The starting design is a 63-residue minibinder that lays one strand and one helix against a DUF6984 domain-containing protein from Pseudomonadota.

Target: MSRPLTEAEKGVIRAVAERLPPDRQRQLLVDLERAAARPATSDSARVCFEIAGYERPPYRGQHSFGVEGELLDKDGAKLAFDLFADENDRLLELELIRWGVGDLIDPDWTSLKLYPD

Starting binder: MKVTIRQLTDNVWRVDVEDNGKTYTFIIKMHGGTRYVFKPEDMKEEDDRKYGMIARRALKAAQ

Structure prediction before any mutation:
Amino acid sequence: MSRPLTEAEKGVIRAVAERLPPDRQRQLLVDLERAAARPATSDSARVCFEIAGYERPPYRGQHSFGVEGELLDKDGAKLAFDLFADENDRLLELELIRWGVGDLIDPDWTSLKLYPD
Amino acid sequence: MKVTIRQLTDNVWRVDVEDNGKTYTFIIKMHGGTRYVFKPEDMKEEDDRKYGMIARRALKAAQ
């Protein structure tokens, strides 16, 4: 079941868009305006997006928008962030990856650093 | 730069990133849909961000 995006999700997607070439930035911001979120894991470490008015083709792989991030979990563990597009460069998936052992707890989005700046 | 991916189990992959004659090896495990990354113990923090990113993205692109 899909849900509205959180403010953290909207904020990080806008921050990624700011780092993209103009045509890619425009498309991502349009996708964001029309997006609904579907968590792919119970801890929301992976979130897939649905875009109103876009008929997504059958899956043929995904690629990063080219902006990576790092942030801290509640317990201080390092988390990696990435945002992925489908074959048509449309918003597809947000992923948080925890370094080492232990489940994702509660990411501190205020600690987010994106690369390249 | 060369990236090699070997699937060890249904949910575990080894990713080797070769750069300037050195090989950086990462183990990426999936549990409950979440990915976990383990790095070589002797790797510097700045190197693990760069090569870890390369490894994670390469595996995701191959899947």

All structures and binding effects here are computational predictions, not measurements.

The binder's fourth strand runs along the target, with V37 making backbone hydrogen bonds to target R98 and G100. Binder F26, V37, K39 and D48 surround target W99. Binder R35, R56, R57 and K60 form salt bridges across an acidic patch made of target E68, D82, E93 and E95. Each step changes the best binder so far, called the reference, and is compared with it.

R49L, compared with the starting reference, is predicted to reduce affinity. The arginine lies against target E68, E70 and Y115, while the leucine variant has no reliable placement. A positive side chain plausibly suits the two glutamates better than a hydrocarbon does.

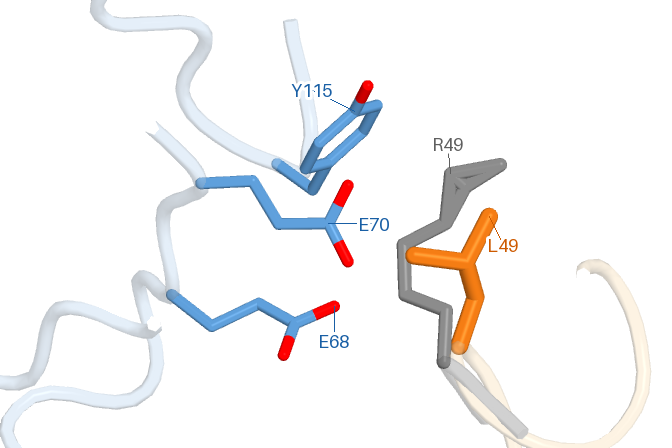
R49L overlaid on the reference pose near target E68, E70 and Y115, with the old side chain gray, the new one orange and target residues blue. Only one of the repeated predictions is pictured each time, with dashes for its possible hydrogen bonds; the text goes by what most predictions agree on, which may be fewer bonds.

With R35P, predicted binding goes down. R35 pairs with target E95 and rests on target I97, and with proline the binding geometry becomes uncertain. Losing the arginine is a likely cause, and proline, lacking a backbone NH, may also disturb the strand.

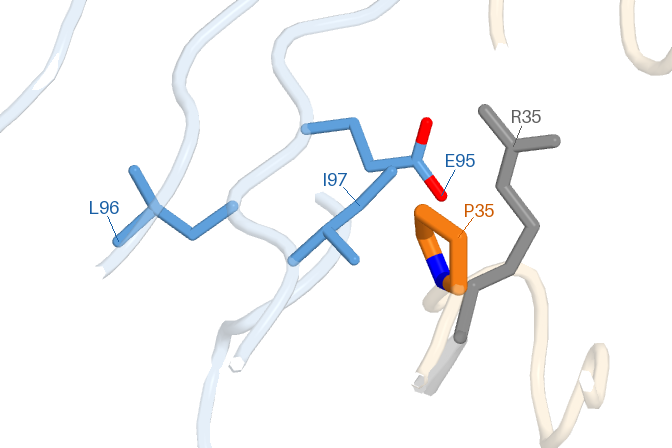
R35P overlaid on the reference pose, with target E95, L96 and I97.

For F26D+G33E+K60M, binding probably deteriorates. In the reference, F26 touches target W99, G33 grazes target T41 and R46, and K60 bridges target E93 and E95. No dependable complex emerges. Adding two acids and removing a base may be costly against an acidic surface, though the three effects cannot be separated.

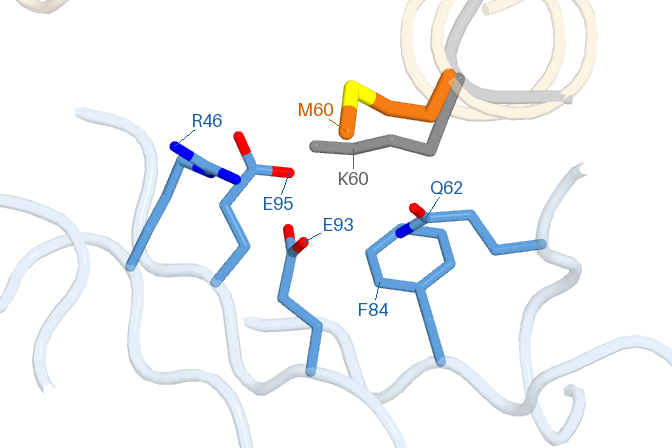
K60M overlaid on the reference pose, with target R46, Q62, F84, E93 and E95.

R57K is predicted to weaken binding. R57 hydrogen-bonds to target S64 and forms a salt bridge with target D82. Lysine keeps the charge, yet the variant cannot be placed with confidence, which suggests that arginine's reach and branched hydrogen-bonding group matter here.

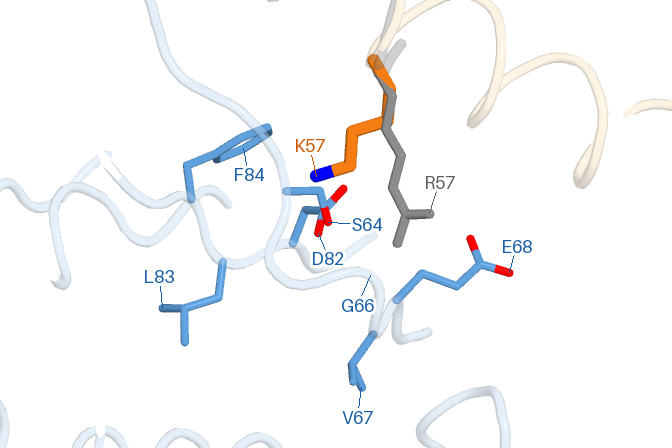
R57K overlaid on the reference pose, with target S64, D82 and their neighbours.

With V37A+R57V+K60I, expected affinity falls. Alanine offers less surface where V37 meets target I97 and W99, and the other two changes remove the charges that pair with target D82, E93 and E95. The new contacts are uncertain, and any of these losses could contribute.

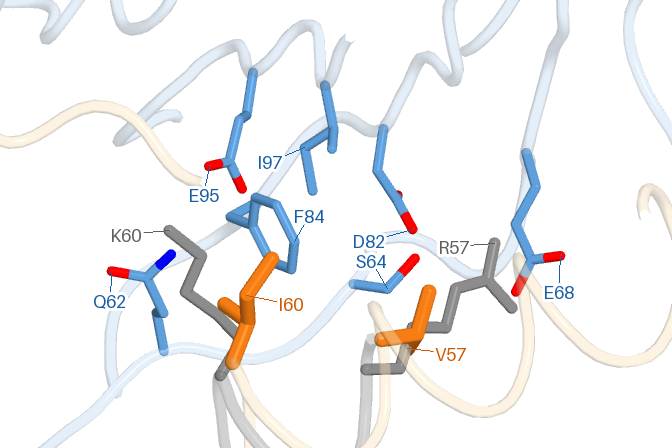
K60I and R57V, with target residues including S64, D82, F84 and E95.

For R35N, binding probably worsens. Asparagine is polar but short and neutral, so it cannot replace the salt bridge to target E95, and the variant has no settled position. With no proline involved, this points more directly to the value of the arginine side chain.

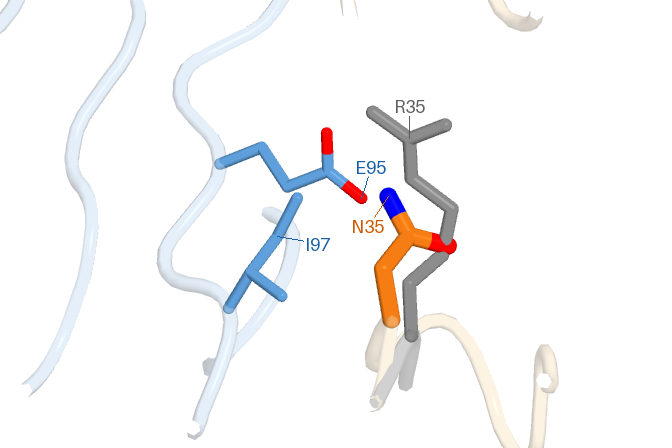
R35N overlaid on the reference pose, with target E95 and I97.

R35K+R49G+R56F is predicted to lower affinity. Three arginines go at once: R35 beside target E95, R49 beside target E68 and E70, and R56, which pairs with target E68. Only the lysine retains a charge, so poorer charge matching is plausible, but there is no trustworthy structure to check it against.

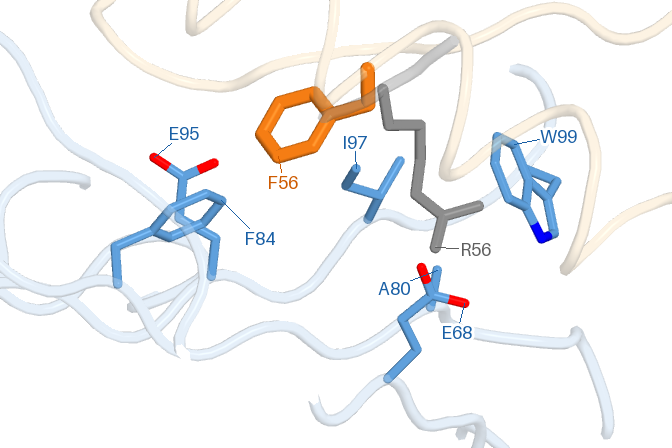
R56F, with target residues including E68, A80 and I97.

With R35M+K39V+D48Y, computed binding drops. The changes remove the salt bridges from R35 to target E95 and from D48 to target K78, and replace two neighbours of target W99. The resulting arrangement is unclear. Since replacing R35 alone is already unfavorable, this says little about positions 39 and 48.

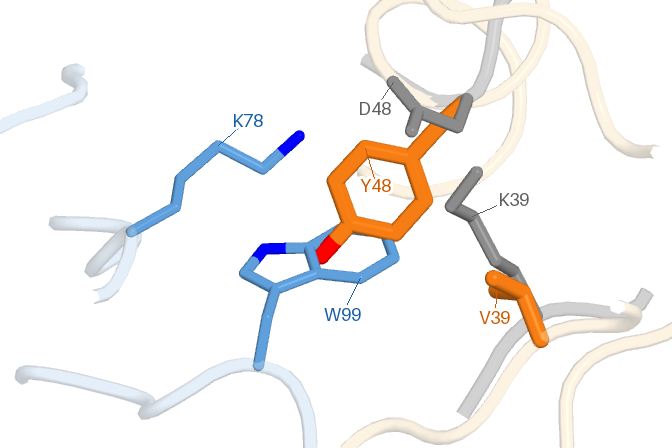
D48Y and K39V overlaid on the reference pose, with target K78 and W99.

For R57S, binding probably deteriorates. Serine lacks the charge and length with which arginine engages target S64 and D82, and no convincing fit is found. As with lysine, the inference is that this site prefers arginine itself.

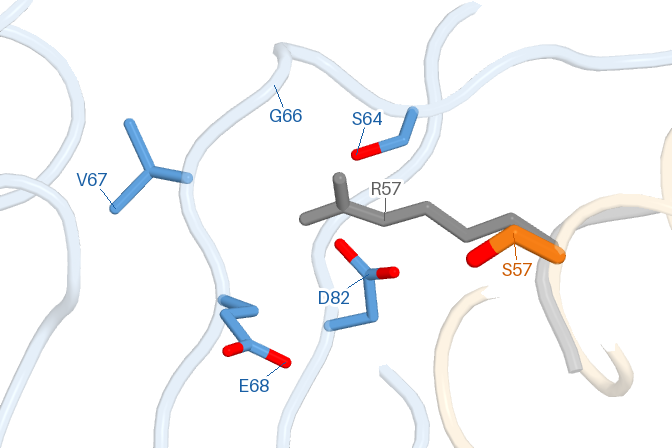
R57S overlaid on the reference pose, with target S64, D82 and nearby residues.

T34N+V37Q+Q63I is predicted to reduce affinity. T34 hydrogen-bonds to target D43, V37 sits against target I97 and W99, and Q63 only brushes target Y59. A polar glutamine may fit poorly among those nonpolar neighbours of position 37, but the variant's placement is unreliable and no change is isolated. The starting design remains the reference.

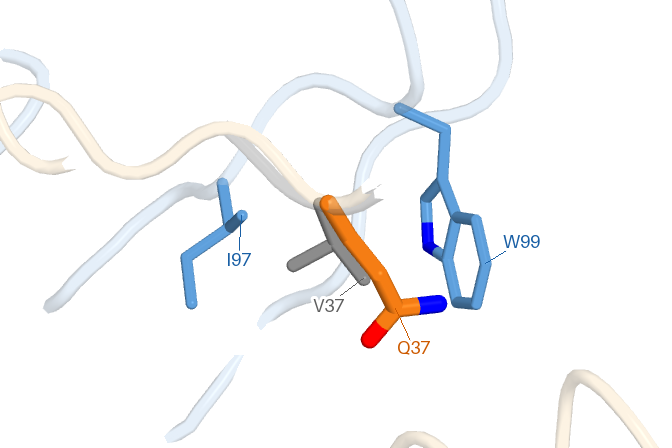
V37Q overlaid on the reference pose, with target I97 and W99.

With V37L, predicted binding goes up sharply. Leucine keeps both backbone hydrogen bonds and the contact with target W99, while giving up the one with target I97. Elsewhere, T34 settles against target D43, R56 gains a salt bridge to target D82, and R57 meets target E68. The larger nonpolar side chain may seat the whole binder better. This variant becomes the reference.

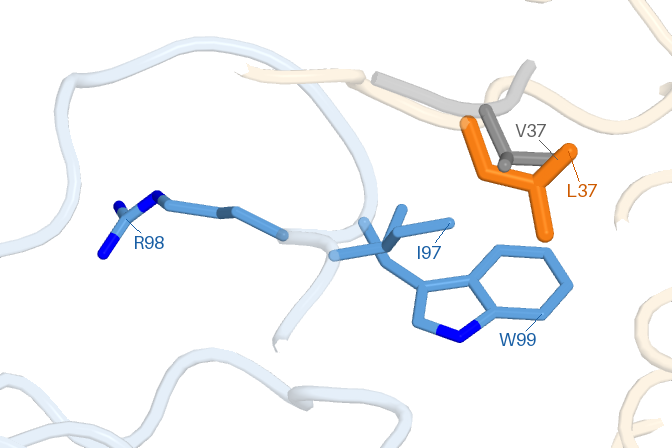
V37L, with target I97, R98 and W99.

For T34L, binding probably deteriorates severely. Threonine fits against target D43 and A45 and hydrogen-bonds to the aspartate, whereas the leucine variant finds no clear seat. Leucine has more bulk and no hydroxyl, and either difference could be responsible.

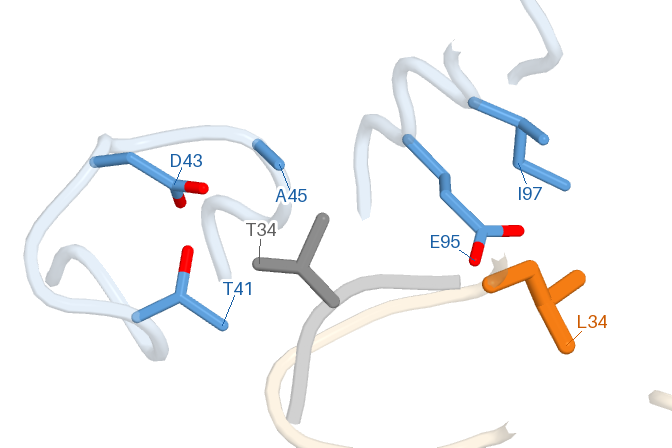
T34L overlaid on the reference pose, with target residues including T41, D43 and A45.

F26E+G32P+R35Y is predicted to reduce affinity greatly. The binder adopts a different pose, in which Y35 contacts target S64, D82 and F84 in place of the arginine's partners, target E95 and I97. Neither E26 nor P32 holds a steady contact, so the packing of F26 on target W99 is gone. New contacts need not compensate for the ones they displace.

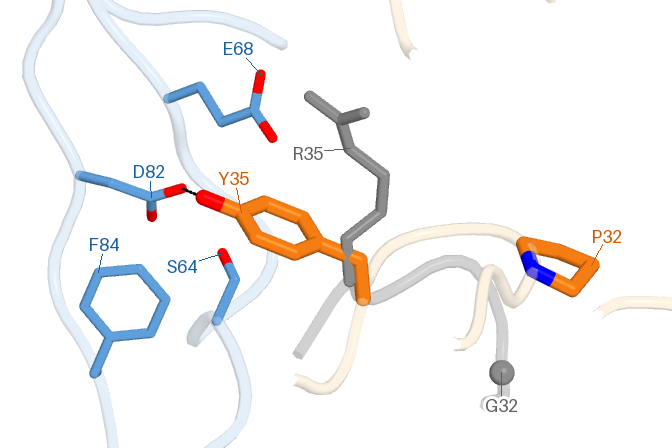
R35Y and G32P, with the old binder overlaid on the new pose near target S64, E68, D82 and F84.

With D48A, expected affinity rises. The aspartate pairs with target K78 but also lies near the like charge of target E70. Alanine gives up both interactions and still touches target W99, so relief of repulsion may outweigh the lost salt bridge.

The strand also gains hydrogen bonds, from the R35 backbone to target R98 and from Y36 to target L104. The helix loses the R56 bridge to target D82 and the packing of R49 and R57 on target E68. The reference is now V37L+D48A.

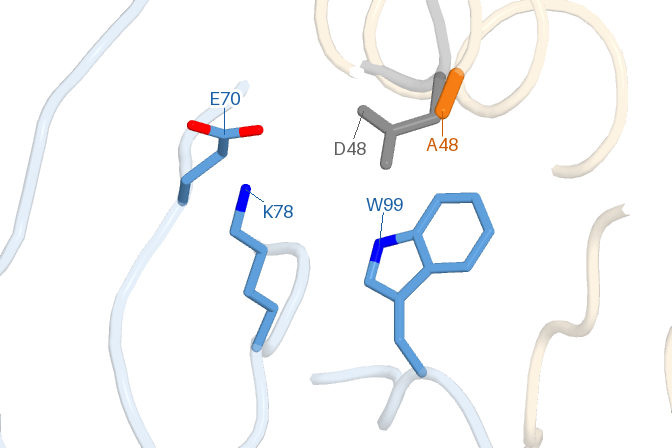
D48A, with target E70, K78 and W99.

For Y36Q, binding probably weakens. Tyrosine lies against target R98 and D103 and hydrogen-bonds to the backbone of target L104. Glutamine turns instead to target V101 and the backbone of target G102. Binder H31 gains a hydrogen bond to target D103, while T34 loses its packing on target D43. These new contacts apparently do not replace what the broad aromatic side chain supplies, and Y36 stays.

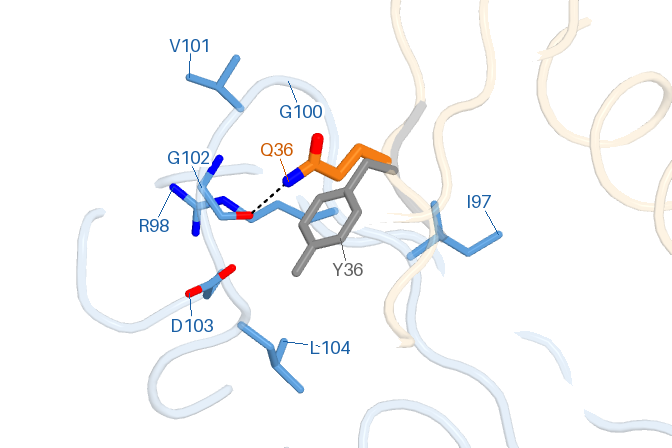
Y36Q, with target residues including R98, V101, G102, D103 and L104.

L37I+K44S+R56A, compared with the reference, is predicted to enhance affinity. Isoleucine keeps the backbone hydrogen bonds and touches both target I97 and W99. Position 44 has no steady contact before or after. A56 merely grazes target I97, giving up the arginine's salt bridge to target E68 and contact with target A80. Meanwhile M53 reaches target D82, and R49 leaves target E70. Isoleucine's size and preference for strands may help, but the gain belongs to the three changes together, and all are kept.

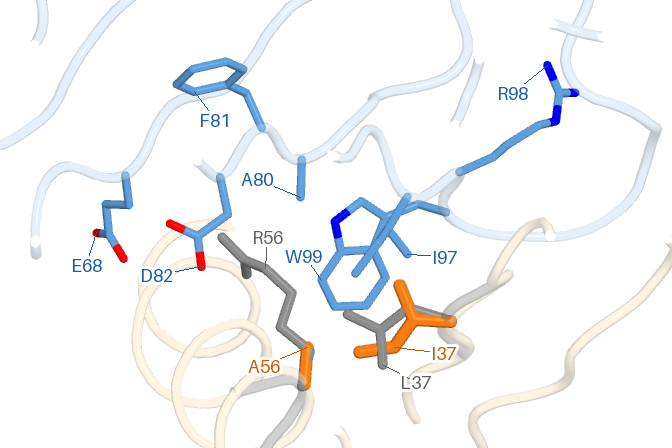
L37I and R56A, with target residues including E68, A80, I97 and W99.

The best design in the series is therefore V37I+K44S+D48A+R56A relative to the start, and it is predicted to bind far better than that design.

Final binder: MKVTIRQLTDNVWRVDVEDNGKTYTFIIKMHGGTRYIFKPEDMSEEDARKYGMIAARALKAAQ

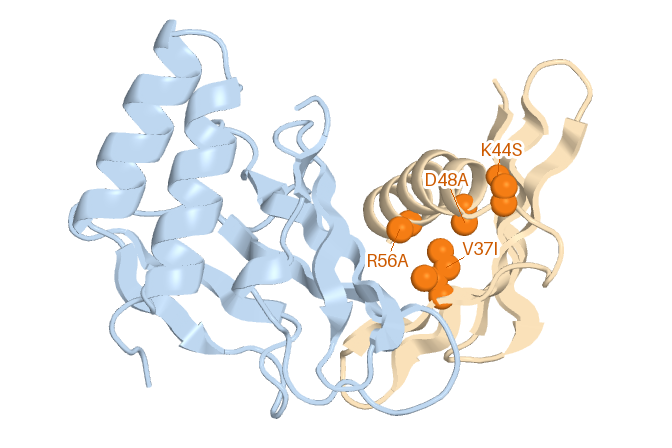
The final complex, with the target pale blue, the binder pale orange and side chains that differ from the start as orange spheres.

The predictions favor a binder strand anchored by backbone hydrogen bonds to target R98 and G100. Along it they prefer a small hydrogen-bonding threonine at 34, arginine at 35, aromatic tyrosine at 36, and leucine or isoleucine at 37. Target W99 is enclosed by that last residue together with binder F26, K39 and a small, neutral A48.

On the helix, they favor positive side chains facing the acidic patch. In the final model, R49 pairs with target E68, R57 with target D82, and K60 with target E93 and E95, although K60 is never changed alone. Not every salt bridge is needed, since the best design does without those of D48 and R56.

The predictions argue against replacing R35, R49 or R57, even with lysine at 57. They also disfavor a bulky nonpolar residue at 34, loss of the ring at 36, and an acid at 48 beside target E70.